A tryptophan on a strand of the FMN reductase (NADH) NtaB from Pseudomonadota is the most distinctive residue of the site considered here, which also takes in nearby loops and a helix. The binder is a helical miniprotein of 65 residues. All structures and binding outcomes that follow are computed predictions, not measurements.

Target sequence: MHAATPSAIDRRQLRDVFGTYITGVAVITTLDAEGRPCGVTANSFSSVSLDPPLVLWSQALNARSFPAFSRHERFVVNVLAKHQRELSQRFATPGADKFAGVDCRPGLGGLPILADCCAHFECRKVTTWPGGDHAVFLGLIERFERSAAEGLAFGGGRYLVTRAHAEAAGAPG

Starting binder: SEDEEFEEWAQLHVEIIEHFRRKAEEYRKAGNPEKAKFYAMLEKAVKESLAQMREEYRERKARQQ

Here is the predicted structure of the unmutated complex.
Amino acid sequence: MHAATPSAIDRRQLRDVFGTYITGVAVITTLDAEGRPCGVTANSFSSVSLDPPLVLWSQALNARSFPAFSRHERFVVNVLAKHQRELSQRFATPGADKFAGVDCRPGLGGLPILADCCAHFECRKVTTWPGGDHAVFLGLIERFERSAAEGLAFGGGRYLVTRAHAEAAGAPG
Amino acid sequence: SEDEEFEEWAQLHVEIIEHFRRKAEEYRKAGNPEKAKFYAMLEKAVKESLAQMREEYRERKARQQ
Repeated sequence: MHAATPSAIDRRQLRDVFGTYITGVAVITTLDAEGRPCGVTANSFSSVSLDPPLVLWSQALNARSFPAFSRHERFVVNVLAKHQRELSQRFATPGADKFAGVDCRPGLGGLPILADCCAHFECRKVTTWPGGDHAVFLGLIERFERSAAEGLAFGGGRYLVTRAHAEAAGAPG
Repeated sequence: SEDEEFEEWAQLHVEIIEHFRRKAEEYRKAGNPEKAKFYAMLEKAVKESLAQMREEYRERKARQQ
């Protein structure tokens, strides 16, 4: 048996297989060294712990905003609502002025909190781990809020909406 | 210009390489070899990413003349 080498793995196929895992969608926000807002769409957000209250997400090392997220002590996870597909696309696309016309307010440390999301988590970055061609950011939640909005989903390379699964009829308690 | 935009992006990565190097040293001096190892690995990974970014840029510009 031979362990797979990097050249033996089809990266396009691997990405397609990763895509079978349905996720929510978030825009992660912070500030750059000049105090300007930065943001990037991510579907790598995950809860980690309730006590202490921890989350994580990962970012490609060659991302335009990677320097900002690497240096700043804080980030906000803005969990997108089902009507916010266009906002997701905006923060997934390279561009000079992602925040033009975007409704947001300052949170802890002045970081942007995006309006109308289904939730946000204001986090202090507590460590960064190497993750191959990505870095993994661990955050301690300092403040969070939830709205009544339903979340946006992503899988198979597509934006999705969700519906609650039907309850099993007649099942004993 | 495109060249100026690329060099600004590359310079930010140089600064992050230095940031990670300093964090690795700080944790080493503080007696935390596990975190020092994390940041040393990050420093190396960003160096490799930057080298690849520069090579890809040169190749693209060479095709454009």

Initially, the binder's first helix lies along the target's loop and helix from Leu61 to Arg71. Its second helix covers the target's strand from Thr128 to Pro130 and extends to Phe66, Leu61 and Asn62.

The first step replaces two binder residues, isoleucine 16 to tyrosine and methionine 53 to histidine, and the predicted grip on the target loosens. Ile16 rests against the target's Pro67, Ser70 and Arg71, and Met53 against its Asn62. The variant cannot be placed reliably. Tyrosine may be too bulky here, but either replacement could be responsible.

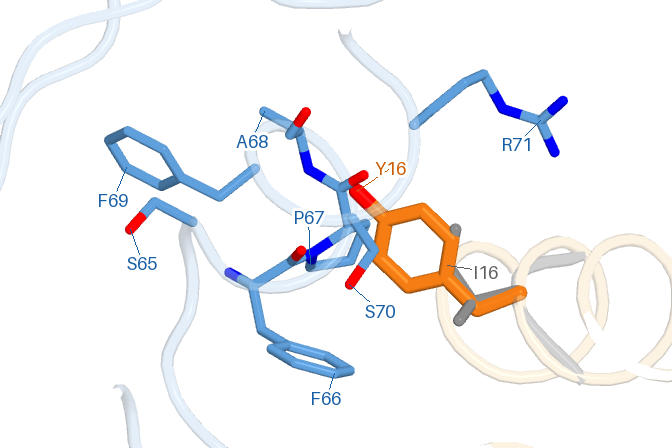
Isoleucine 16 to tyrosine near the target's Pro67, Ser70 and Arg71, with the old side chain gray, the new one orange and target residues blue. Here and below, any dashes link polar atoms that lie close in one sampled model; the discussion ignores those that don't recur across predictions.

The tryptophan 9 to glutamine variant is predicted to bind worse than the starting design. The indole lies against the target's Asn62 and Arg64, offering a broad, flat surface that glutamine presumably cannot match, although the variant's position is uncertain.

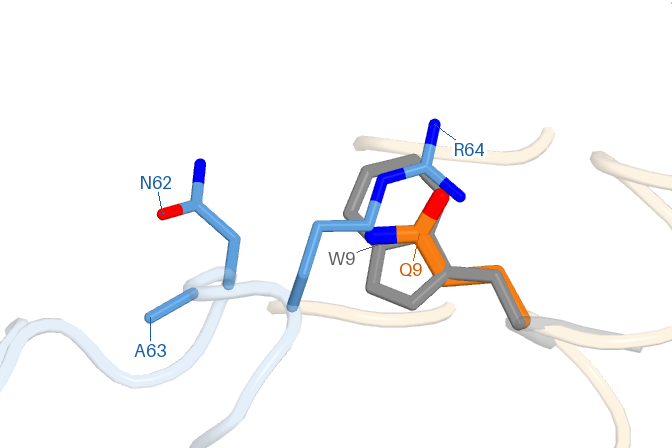
Tryptophan 9 to glutamine beside the target's Asn62, Ala63 and Arg64.

Alanine 45 to methionine, placed in the starting design, shifts computed binding unfavorably. Alanine only grazes the target's Leu61 and Gly132. No dependable arrangement emerges with methionine, so a lack of room is only a possible explanation.

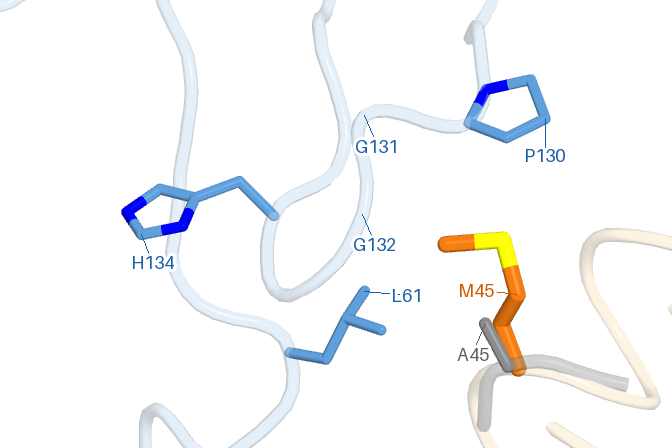
Alanine 45 to methionine near the target's Leu61, Pro130 and Gly132.

The modelled outcome of glutamate 5 to methionine is a less stable complex. Glutamate has marginal contact with the target's Arg64, and the variant has no well-defined placement. A charge attraction may be lost, but the contacts explain little.

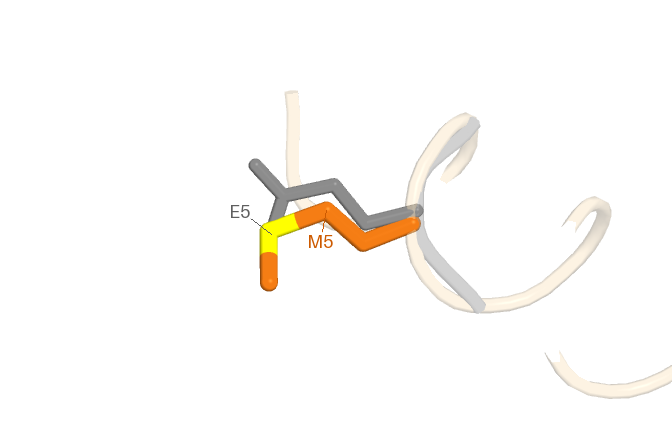
Glutamate 5 to methionine, with no target residue close enough to be drawn.

Tyrosine 39 to isoleucine probably makes no real difference to predicted affinity. Tyrosine's contact with the target's Thr128 disappears, while the binder's Trp9 gains a hydrogen bond to the backbone of Asn62 and its Leu42 reaches Ala135, perhaps in compensation. The starting design is retained.

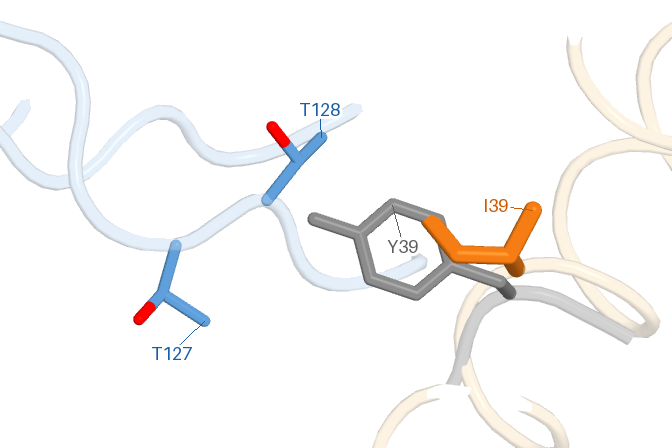
Tyrosine 39 to isoleucine beside the target's Thr127 and Thr128.

With phenylalanine 20 to tyrosine, the predicted grip tightens. Phenylalanine leans on the target's Phe66 and Ser70, whereas tyrosine forms a hydrogen bond with Ser70, suggesting that a ring tipped with a hydroxyl suits this polar spot. The binder's Lys35 also gains contact and a hydrogen bond with the target's Thr127. This becomes the best design so far.

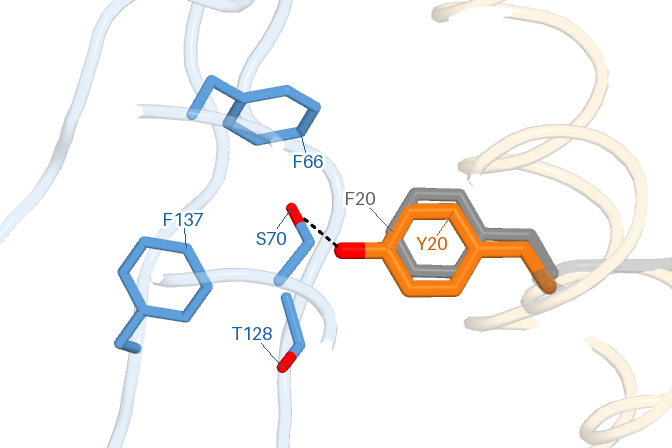
Phenylalanine 20 to tyrosine among the target's Phe66, Ser70, Thr128 and Phe137.

The tryptophan 9 to glutamate variant is expected to bind far worse. Glutamate could in principle pair with the target's Arg64, yet no reliable complex results. As with glutamine, the likely cost is the loss of the ring against Asn62 and Arg64.

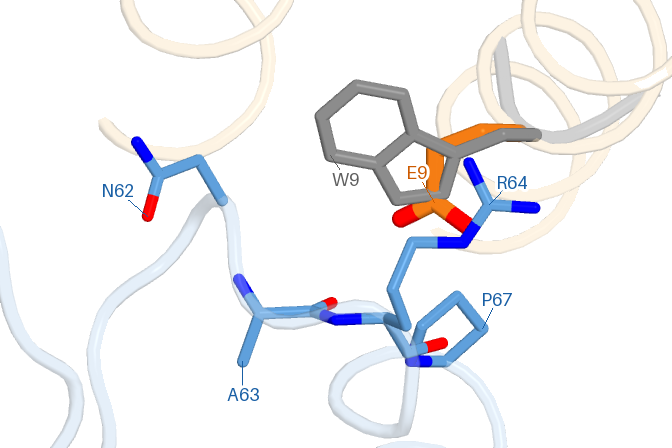
Tryptophan 9 to glutamate near the target's Asn62, Arg64 and Pro67.

Phenylalanine 38 to glycine, introduced into the best design so far, shifts predicted binding favorably. The ring contacts the target's Thr127, Trp129 and Pro130, while glycine merely brushes Pro130, and the binder's Lys35 loses its hold on Thr127. These losses do not explain the gain, though removing bulk may let the helix settle more comfortably. Gly38 is carried forward with Tyr20.

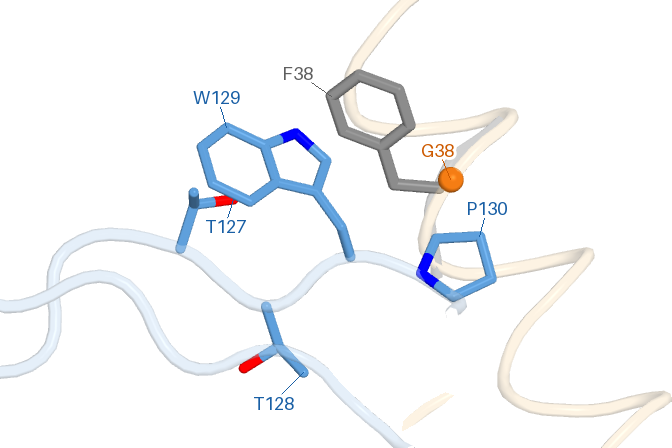
Phenylalanine 38 to glycine along the target's Thr127 to Pro130.

Arginine 22 to tyrosine leaves the modelled stability of the complex about unchanged and is not kept. In the starting design this arginine lies near the like charge of the target's Arg71, but by this step neither it nor tyrosine makes lasting contact.

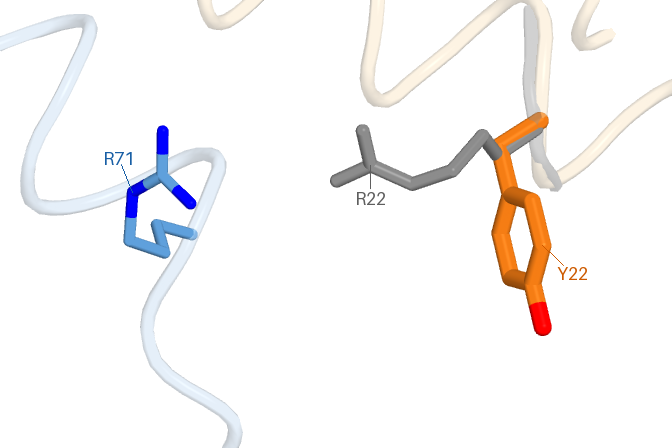
Arginine 22 to tyrosine, shown with the target's Arg71.

Lysine 35 to glutamate with leucine 42 to glutamate reads as a large loss in predicted affinity. Lys35 scarcely reaches the target's Val126 and Thr127, whereas Leu42 sits against its Thr128, Trp129 and Pro130. Burying a charge on that largely nonpolar patch is the likelier cause, but the replacements are not separated and the variant's placement is unresolved.

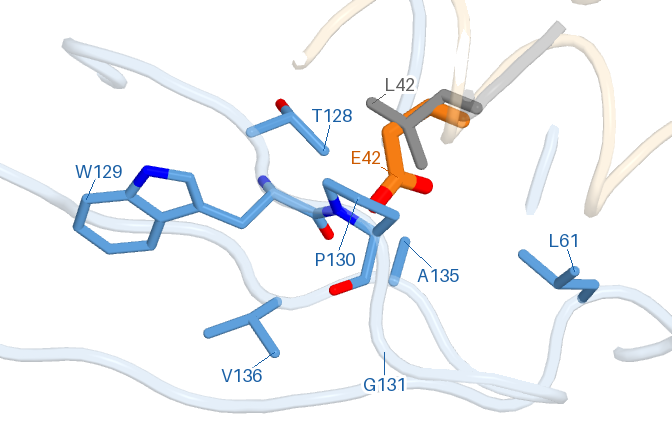
Leucine 42 to glutamate near the target's Thr128, Trp129, Pro130 and Ala135.

The computed grip of the tyrosine 20 to valine variant loosens sharply. Valine has neither the reach nor the hydroxyl to bond with the target's Ser70, which plausibly explains why the binder finds no convincing position.

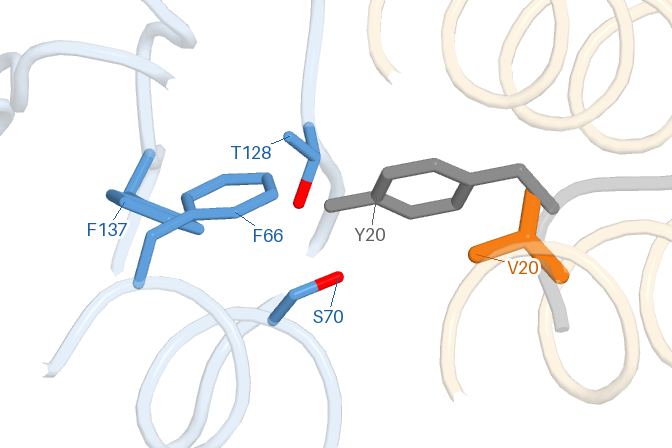
Tyrosine 20 to valine near the target's Phe66, Ser70 and Phe137.

The variant combining leucine 42 to valine and serine 49 to alanine is predicted to bind far worse. Position 42 still meets the target's Thr128, Trp129 and Pro130, position 49 still meets its Leu61, and the binder's Tyr20 adds contact with Ser70. The contacts thus leave the loss unexplained, although either smaller side chain might fit less snugly.

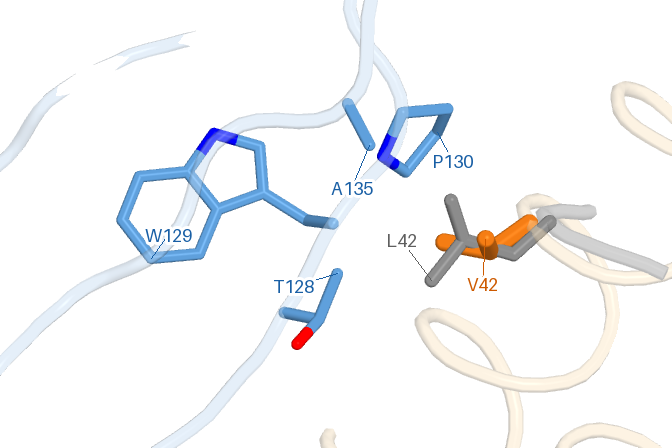
Leucine 42 to valine beside the target's Thr128, Trp129, Pro130 and Ala135.

Tyrosine 20 to methionine and valine 46 to phenylalanine, placed together in the best design so far, shift modelled binding very unfavorably. Methionine cannot reproduce tyrosine's hydrogen bond to the target's Ser70, and a ring may crowd its Phe66 where valine fits. With no trustworthy structure, both explanations remain open.

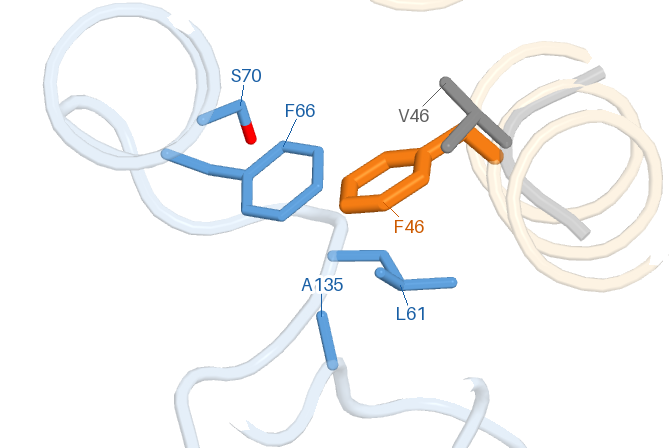
Valine 46 to phenylalanine near the target's Leu61, Phe66 and Ala135.

The predicted outcome of leucine 42 to glutamate with valine 46 to threonine is a greatly destabilized complex. Both put polar groups where hydrocarbon meets the target, at Trp129 and Pro130 for the leucine and at Phe66 for the valine. The variant's geometry is uncertain, but stripping water from either group would probably be costly.

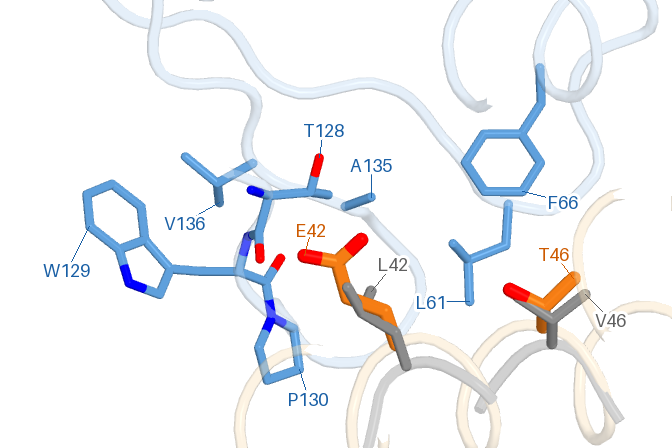
Leucine 42 to glutamate and valine 46 to threonine near the target's Phe66, Trp129 and Pro130.

Glycine 38 to isoleucine with tyrosine 39 to arginine amounts to a large loss in expected affinity. Isoleucine gains contact with the target's Trp129, and the binder's Ile16 with Arg71. Arg39, however, only skims the target's strand, where tyrosine by now forms hydrogen bonds to Thr127 and the backbone of Thr128. The lost bonds, renewed bulk at position 38, or both may be responsible.

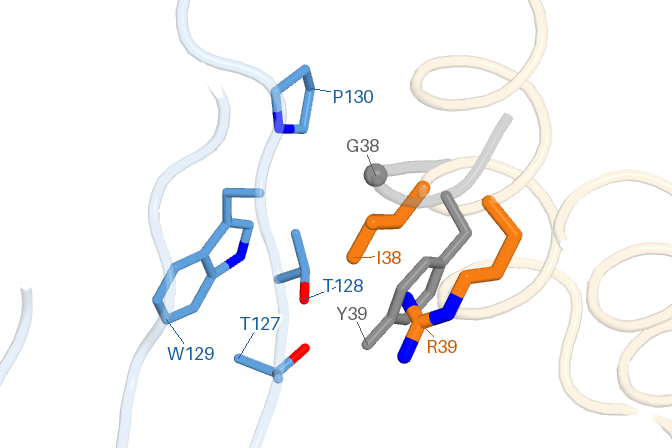
Glycine 38 to isoleucine and tyrosine 39 to arginine along the target's Thr127 to Pro130.

With leucine 12 to glutamate and histidine 19 to phenylalanine, the modelled grip tightens. Glutamate keeps leucine's contact with the target's Pro67, and phenylalanine lies against its Arg71, which histidine hardly reaches. The binder's Ile16 and Tyr20 also gain contact with Arg71 and Ser70, respectively. An aromatic face suits arginine, and an acid may suit this basic neighborhood, but neither can be credited alone. Both replacements are carried forward.

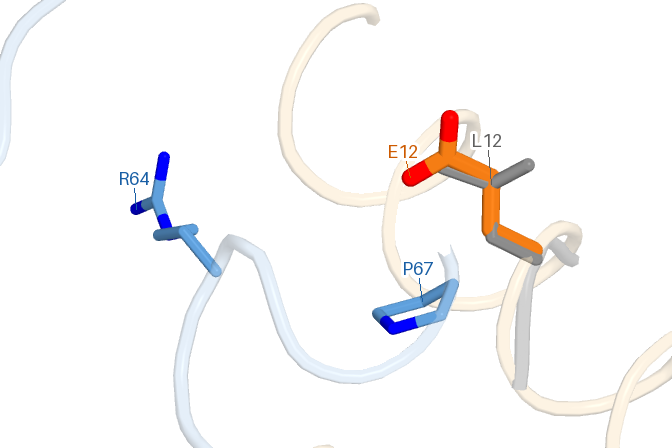
Leucine 12 to glutamate near the target's Arg64 and Pro67.

The lysine 35 to leucine variant is predicted to bind about as well as the best design so far. Leucine trades faint contact with the target's Val126 and Thr127 for a place against Trp129, with no evident benefit, and is not kept.

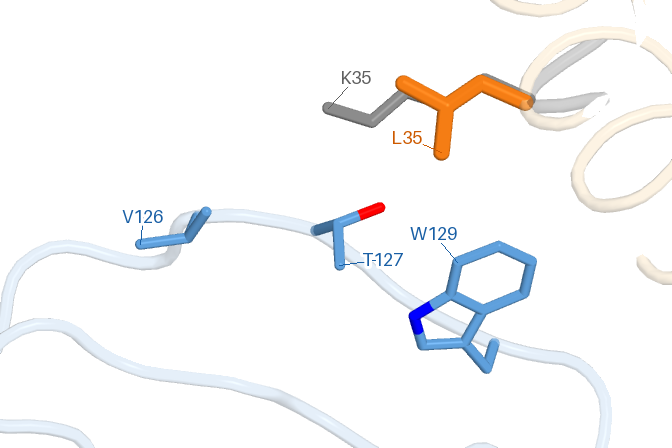
Lysine 35 to leucine near the target's Val126, Thr127 and Trp129.

The best design overall therefore carries Glu12, Phe19, Tyr20 and Gly38. It is predicted to bind far better than the start, with a confidently modelled interface.

Final binder: SEDEEFEEWAQEHVEIIEFYRRKAEEYRKAGNPEKAKGYAMLEKAVKESLAQMREEYRERKARQQ

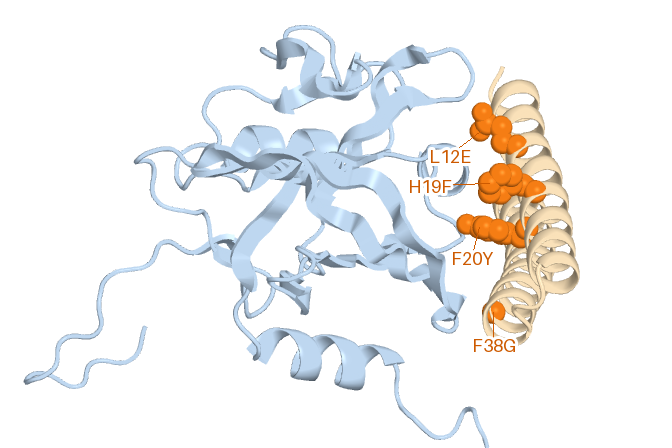
The final complex, with the target pale blue, the binder pale orange and side chains that differ from the start as orange spheres.

On the binder's first helix, the predictions favor tryptophan at position 9 against the target's Asn62 and Arg64, and tyrosine at 20 bonded to its Ser70. Between them, His13 bonds to the target's Leu61 backbone, and Glu12 and Ile16 meet its Pro67. The target's Arg71 is met by the binder's Ile16, the ring of Phe19 and a salt bridge from Glu15.

On the second helix, they favor moderately sized nonpolar side chains: leucine at 42 against the target's Thr128, Trp129, Pro130 and Ala135, and valine at 46 against its Phe66, although the evidence for both comes from paired replacements. The binder's Tyr39, Met41, Ser49 and Met53 complete this face, while positions 38 and 45 fare best when small. The predictions argue against removing the rings at 9 and 20, placing polar groups at 42 and 46, and assuming that more contact with the target's Trp129 means tighter binding.